The target is a PaaI family thioesterase from Sporichthya.

Target sequence: MNSPARSGLQMLTDFIAGKVEHPMASLLNYRPVEAEPGRVVWTAQPDERHLSSRNAVHGGYLAALLDSVLGSAIASQVEAGVDYVTVDLAVKMIRPVAAGTVLRAEGRSLNVSRRIGTAEASVHDADGRLIGHGTATMVITRPG

Starting minibinder sequence: MPPRFIEIDVEATVRVPAPDDPSRSVLKTFRFPITVLDDFTDDEIEEAAESNAELQARMYVASQ

A model of the two together, with the target as the first chain:
């Protein structure tokens, strides 16, 4: 019998420790740096590859970062063997971001029940300015 | 026959900080869709609606 799958929190801990690679996070130059049940912190530093045609960091970059932060906050409270899928992601883009800006994103789960998870996250720059805010809903499926 | 995603319209009233005094709160009604699976029970739908109403309130506060 194979070992059981890791919990969401254990997978995040392995990611933080550099034990696993996540190609999209590497492409977008962001990674988690803290994780505990219901709370995660990520850092990000977008670069010139992530600019829109208007020479600011693409709004899709922020959406991708927030999706990872929100999803990991919910995942940090779900056990091994649970499947989950985002069914709603809402993003407020508050301030434009220049390439090279260091971002800190913090996410918190709000409710994680048998079949639903919700979370809120915010992204700040090094001066503490709010860059963006997001919420997400996930549907959670547990094997029978 | 796997369950399918469905959309449900929700109206919910949530306590939010008062605009004139953030230490006080007021009730605000939000109307929004939610996405669930078609095999959710009525209790599961109610919980999903309440959880998503809280998200609406948080998005509202963040936009103020």
């Amino acid at each position: 019998m194979n070992s059981p799958a890791r919990s969401g929190l254990q997978m995040l801990t392995d990611f933080i420790a550099g034990k696993v690679e996540h190609p999209m996070a590497s492409l977008l130059n962001y990674r988690p740096v803290e994780a505990e049940p219901g709370r995660v912190v990520w850092t990000a530093q977008p670069d010139e590859r992530h600019l829109s045609s208007r020479n600011a960091v693409h709004g899709g970059y922020l959406a991708a970062l927030l999706d990872s932060v929100l999803g990991s906050a919910i995942a940090s409270q779900v056990e091994a063997g649970v499947d989950y899928v985002t069914v709603d992601l809402a993003v407020k883009m508050i301030r434009p971001v220049a390439a090279g800006t260091v971002l800190r994103a913090e996410g918190r789960s709000l409710n994680v029940s048998r079949r639903i998870g919700t979370a809120e996250a915010s992204v700040h720059d090094a001066d503490g300015r709010l860059i963006g805010h997001g919420t997400a809903t996930m549907v959670i499926t547990r094997p029978g | 026959m796997p369950p399918r995603f469905i959309e449900i319209d929700v109206e919910a009233t949530v306590r939010v900080p008062a605009p004139d005094d953030p230490s006080r709160s007021v009730l605000k009604t939000f109307r929004f869709p939610i996405t669930v699976l078609d095999d959710f029970t009525d209790d599961e739908i109610e919980e999903a609606a309440e959880s998503n109403a809280e998200l609406q309130a948080r998005m509202y506060v963040a936009s103020q």

All structures and binding outcomes described here were computed, and none was measured.

The first variant changed the binder's serine 51 to arginine. This helix serine had hydrogen-bonded to the target's Asn111. The modelled interaction got stronger, and the variant became the reference. Arginine kept the hydrogen bond and also packed against Asn111, which probably outweighed the loss of a backbone hydrogen bond from binder Asp39 to target Arg115.

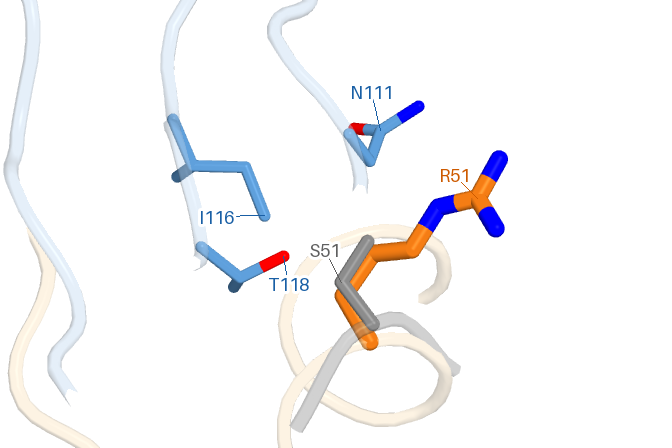
Serine 51 (gray) to arginine (orange), with target residues Asn111, Ile116 and Thr118 in blue. Throughout, dashed lines are the polar contacts of just the one model drawn; a bond that most other predictions lack is treated as absent in the text.

Next came glutamate 44 to tyrosine, at a helix position that lay against the target's Arg115 and formed a salt bridge with it. The predicted interaction was far weaker, and no reliable binding arrangement emerged. A bulky, neutral ring was likely a poor substitute for a negative charge beside this arginine-bearing loop.

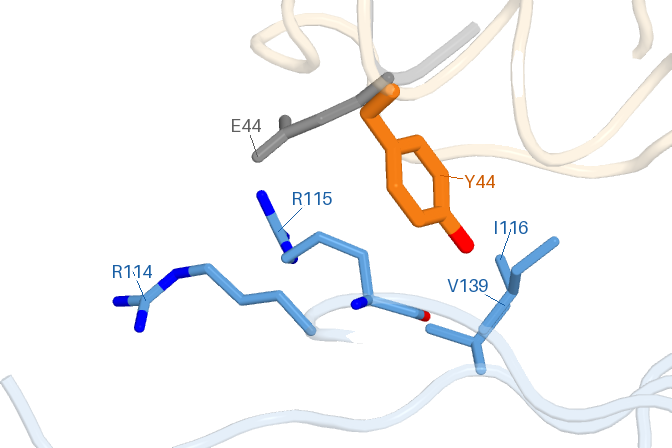
Glutamate 44 to tyrosine, overlaid on the earlier design's pose, near target Arg114, Arg115, Ile116 and Val139.

Further along the helix, methionine 59 to glutamine replaced a side chain resting on the target's Ala90, Val91, Lys92, Gly134 and Thr135. This strengthened the modelled interaction, so the reference now carried both Arg51 and Gln59. Glutamine packed only on Ala90 and Thr135, but added a hydrogen bond to Thr135. Its amide may suit that threonine's hydroxyl better than methionine's nonpolar tip.

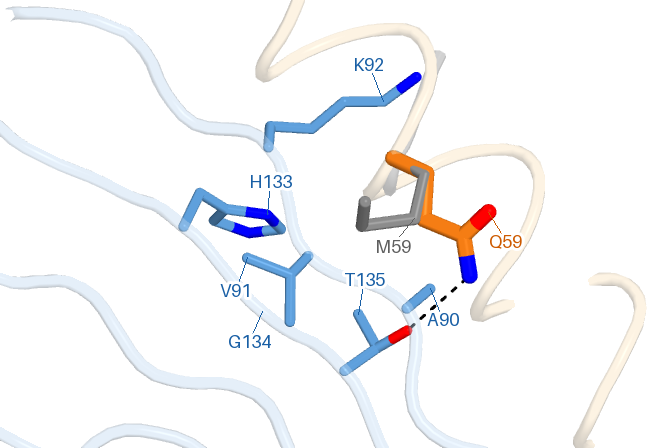
Methionine 59 to glutamine, with target Ala90, Val91, Lys92, His133, Gly134 and Thr135.

Arginine 4 to glutamate reversed the charge of a binder loop residue that had no consistent contact with the target. Predicted binding was essentially unchanged, and the reference stayed. Glutamate found no partner either, so charge seemed to matter little here.

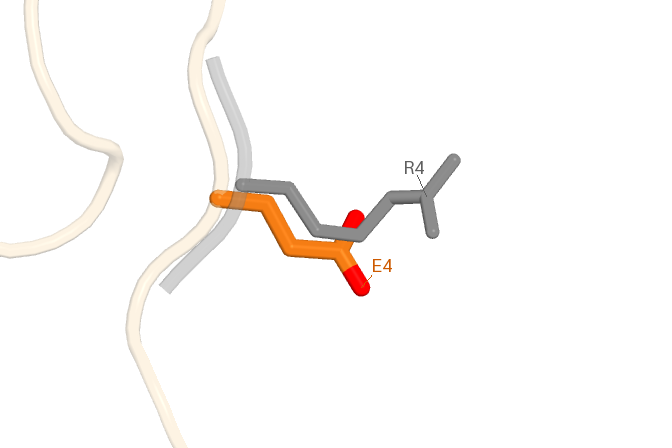
Arginine 4 to glutamate, with no target residue close enough to draw.

In the binder's second strand, lysine 28 to arginine altered another residue without a regular target partner. The modelled interaction held level, and the mutation was not kept. Arginine preserved the positive charge and likewise stayed off the interface.

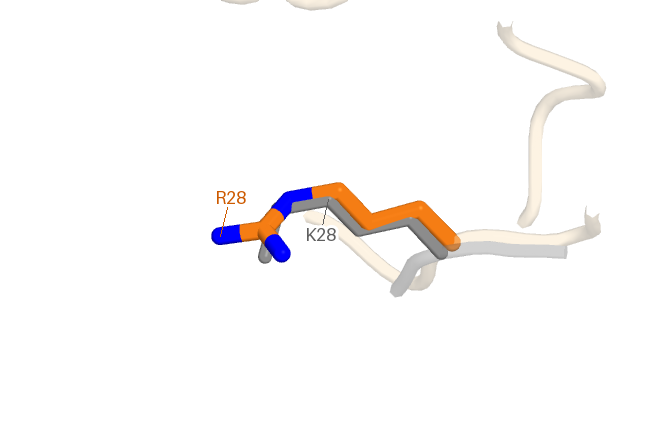
Lysine 28 to arginine, with no target residue within drawing range.

Tyrosine 60 to alanine removed a helix aromatic that had made no lasting contact with the target. The computed interaction weakened, so tyrosine stayed. Alanine only grazed the target's Lys92, and the contacts do not explain the loss. The ring may have supported the binder's own fold.

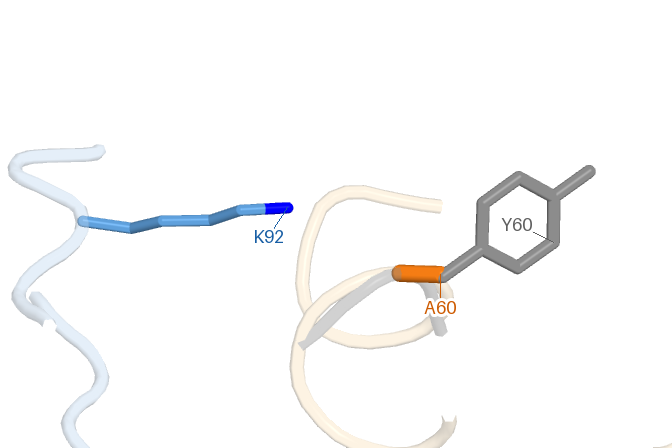
Tyrosine 60 to alanine, beside target Lys92.

At the start of the binder chain, methionine 1 to glycine removed a side chain with no stable hold on the target. The predicted interaction was about the same, leaving the reference in place. Glycine made no steady contact either, suggesting that this position contributed little.

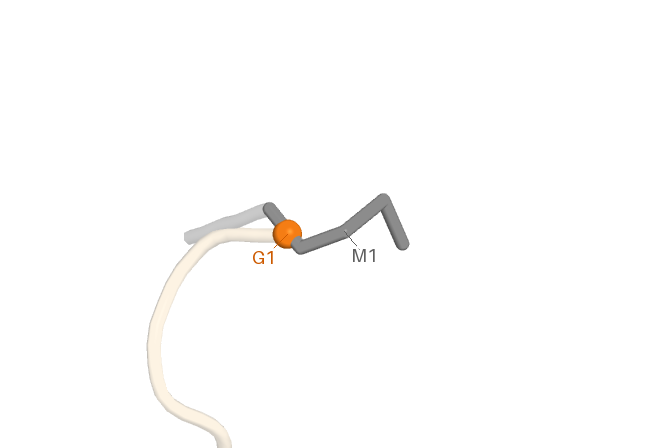
Methionine 1 to glycine, with no target residue near enough to show.

Leucine 55 to asparagine changed a helix residue that sat against the target's Thr118 and Thr135. The modelled interaction became much weaker, and the binder could not be placed with confidence. Threonines offer methyl groups as well as hydroxyls, and the shorter, polar asparagine probably could not reproduce leucine's snug nonpolar fit against them.

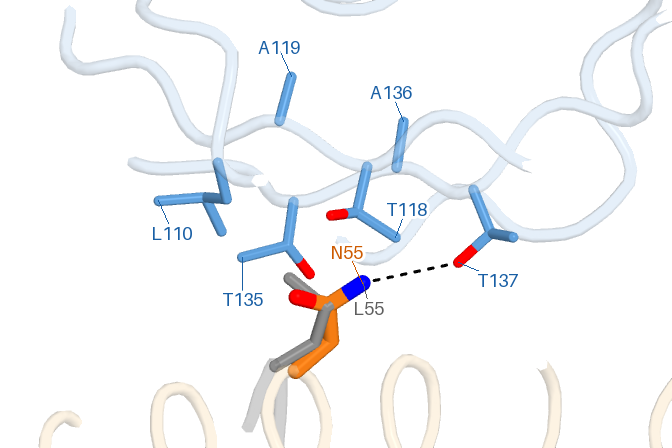
Leucine 55 to asparagine, with target Leu110, Thr118, Ala119, Thr135, Ala136 and Thr137.

One helical turn earlier, asparagine 52 to leucine replaced a hydrogen-bond partner of the target's Thr137. Predicted binding fell sharply. Leucine packed on Thr137 but could not hydrogen-bond to it. Binder Glu47 also lost its hydrogen bond to target Ser113, and binder Gln59 its packing on target Ala90, suggesting that asparagine had helped position the helix.

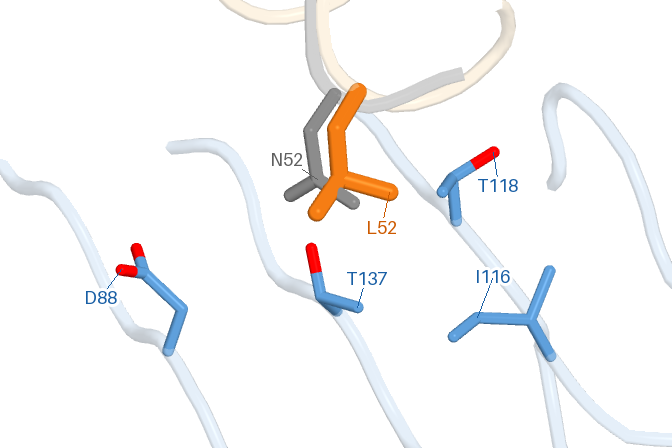
Asparagine 52 to leucine, with target Asp88, Ile116, Thr118 and Thr137.

Leucine 55 to methionine revisited the residue lying on target Thr118 and Thr135. The result was a far weaker modelled interaction. Methionine kept those contacts and reached the target's Leu110, Ala136 and Thr137 too, so touching more residues was no guarantee of improvement. Its flexible, unbranched chain may have fitted less well than leucine's compact branch.

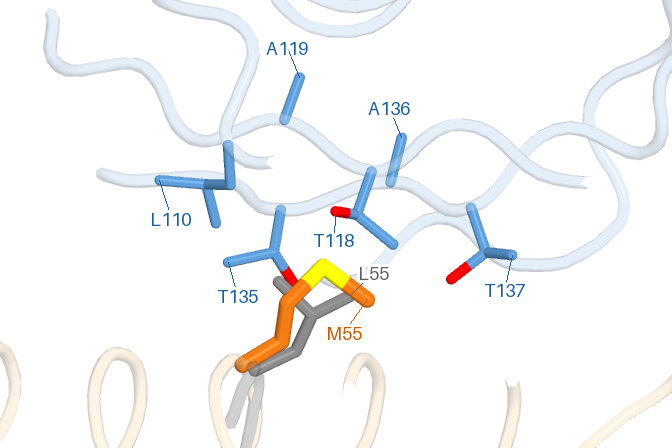
Leucine 55 to methionine, with target Leu110, Thr118, Ala119, Thr135, Ala136 and Thr137.

Glutamine 59 to tryptophan exchanged the side chain that packed on target Ala90 and Thr135 and hydrogen-bonded to the latter. The computed interaction weakened greatly. Tryptophan lay on Ala90, Val91 and Lys92 but lost Thr135, while binder Glu44 lost a salt bridge to target Arg114. Both methionine and glutamine had reached Thr135, and the rigid ring was perhaps too large to settle there.

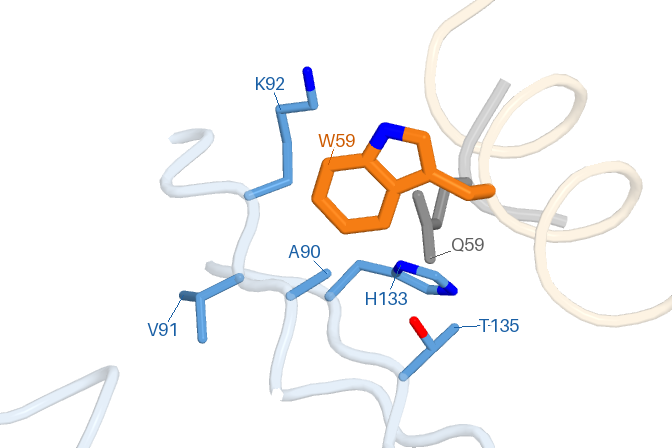
Glutamine 59 to tryptophan, with target Ala90, Val91, Lys92, His133 and Thr135.

Leucine 55 to alanine shortened the binder's contact with target Thr118 and Thr135 to a single methyl group. The predicted interaction was much weaker. Alanine still touched Thr135 but no longer Thr118, probably leaving a gap. Together with asparagine and methionine, this suggested that the site depended on leucine's size and shape as well as its nonpolar character.

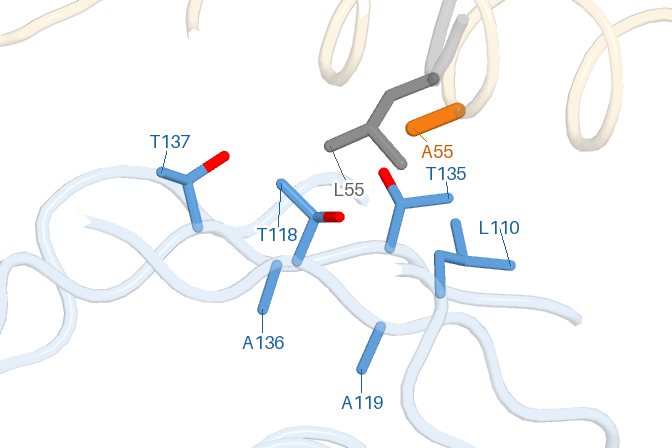
Leucine 55 to alanine, with target Leu110, Thr118, Ala119, Thr135, Ala136 and Thr137.

Phenylalanine 40 to tyrosine added a hydroxyl to a binder loop residue nestled against the target's Arg115 and Val139. The modelled interaction got far weaker, with no dependable pose for the complex. The hydroxyl may have crowded the site or been buried without a hydrogen-bond partner.

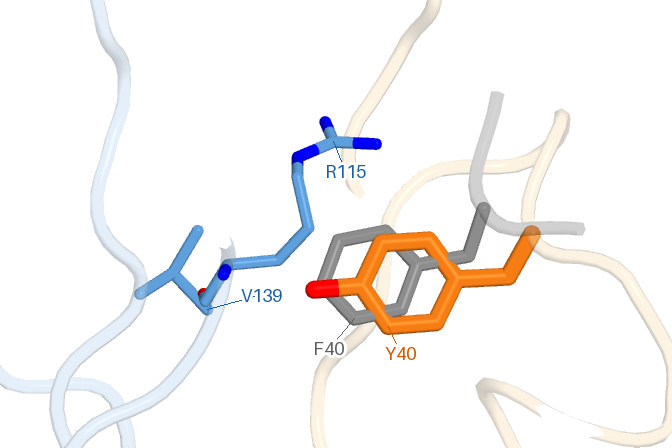
Phenylalanine 40 to tyrosine, overlaid on the earlier design's pose, with target Arg115 and Val139.

Isoleucine 34 to lysine put a charge on the binder's second strand, where the original residue had no persistent target contact. Computed binding weakened substantially. Lysine formed a salt bridge with the target's Asp88, but binder Phe5 lost its packing on target Val139, and binder Asn52 its hydrogen bond to target Thr137. Isoleucine may have braced the binder's core, keeping strands and helix aligned.

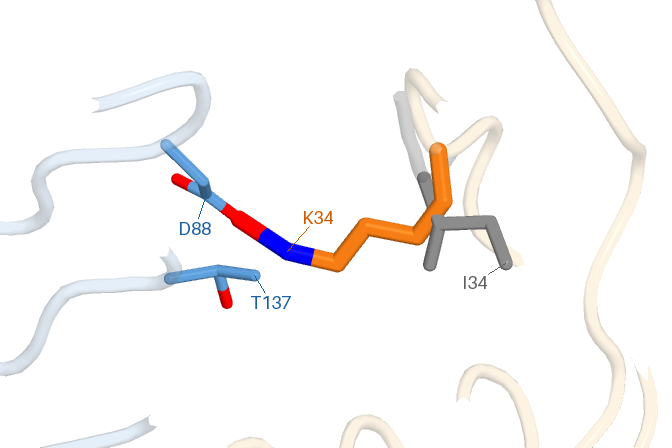
Isoleucine 34 to lysine, with target Asp88 and Thr137.

Glutamate 47 to aspartate shortened the helix residue that hydrogen-bonded to the target's Ser113. The modelled interaction hardly changed, and the reference kept glutamate. Aspartate preserved the bond, although binder Gln59 stopped packing on target Ala90. Either carboxylate seemed able to serve the serine.

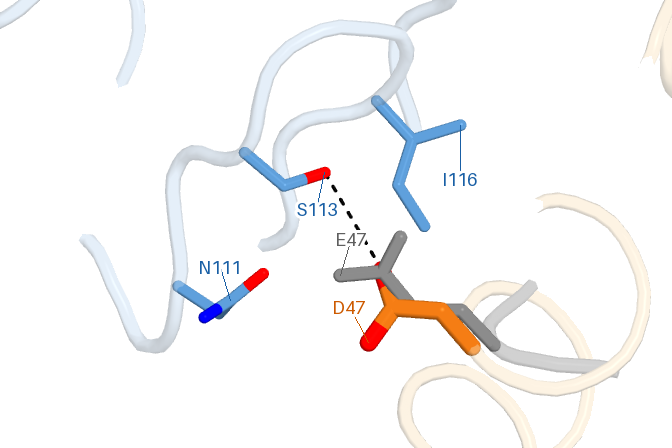
Glutamate 47 to aspartate, with target Asn111, Ser113 and Ile116.

In the binder's first strand, aspartate 9 to proline replaced a residue with no sustained target contact. Predicted binding stayed much the same, and the mutation was not carried forward. Proline also stayed off the interface and was apparently tolerated, although it often disrupts strands.

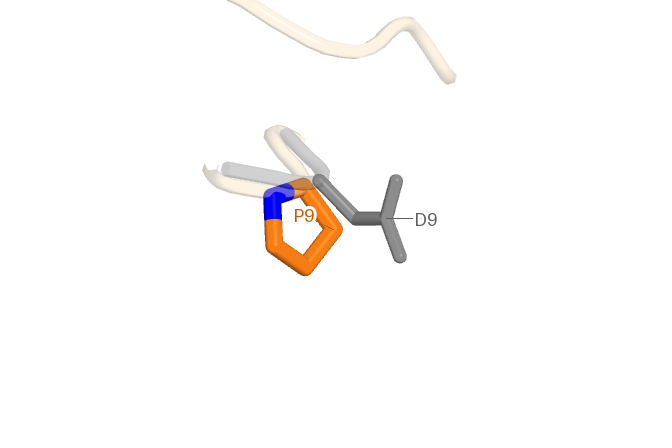
Aspartate 9 to proline, with no target residue close enough to draw.

Arginine 51 to serine restored the starting residue, removing a side chain that in the current reference packed on the target's Asn111. The modelled interaction got weaker, so arginine stayed. Serine hydrogen-bonded to Asn111 without packing on it, and binder Gln59 lost contact with target Ala90. This supported the inference that arginine's advantage lay in its longer packing surface.

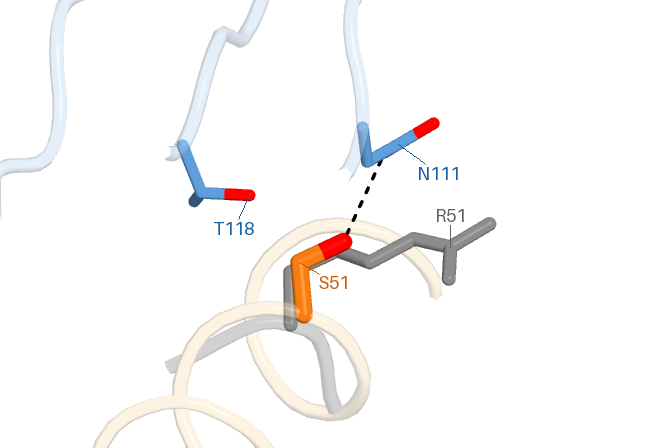
Arginine 51 to serine, with target Asn111 and Thr118.

The best design overall combined serine 51 to arginine with methionine 59 to glutamine. Its modelled interaction was far stronger than the starting design's, and its interface was predicted with confidence.

Final minibinder sequence: MPPRFIEIDVEATVRVPAPDDPSRSVLKTFRFPITVLDDFTDDEIEEAAERNAELQARQYVASQ

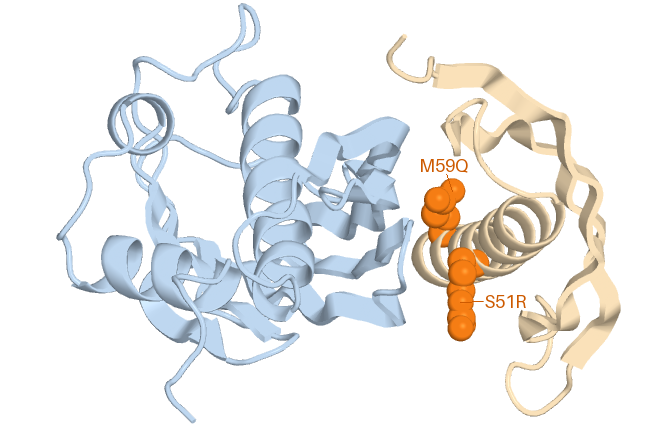
The final complex, with the target pale blue, the binder pale orange and the side chains that differ from the start as orange spheres.

For this target, the predictions favored a binder helix closely matched to a row of threonines on the target's strands: leucine at 55 against Thr118 and Thr135, asparagine at 52 bonding to Thr137, and glutamine at 59 bonding to Thr135. They also favored arginine at binder position 51 against target Asn111, either acidic residue at 47 for Ser113, glutamate at 44 for Arg114 and Arg115, and phenylalanine at 40 against Arg115 and Val139.

Other modelled contacts were never tested by mutation. The binder's Phe5, Thr35 and Leu37 covered the target's Val85, Val87 and Val139. Its Asp39 and Arg58 formed salt bridges with target Arg115 and Glu120, respectively, and its Ala62 rested on target His133.

The predictions disfavored tyrosine at binder positions 40 and 44, tryptophan at 59, a nonpolar replacement at 52, and every substitute tried for Leu55. They also favored keeping the binder's Ile34 and Tyr60, even though neither steadily touched the target, while the changes tried at positions 1, 4, 9 and 28 offered no predicted gain.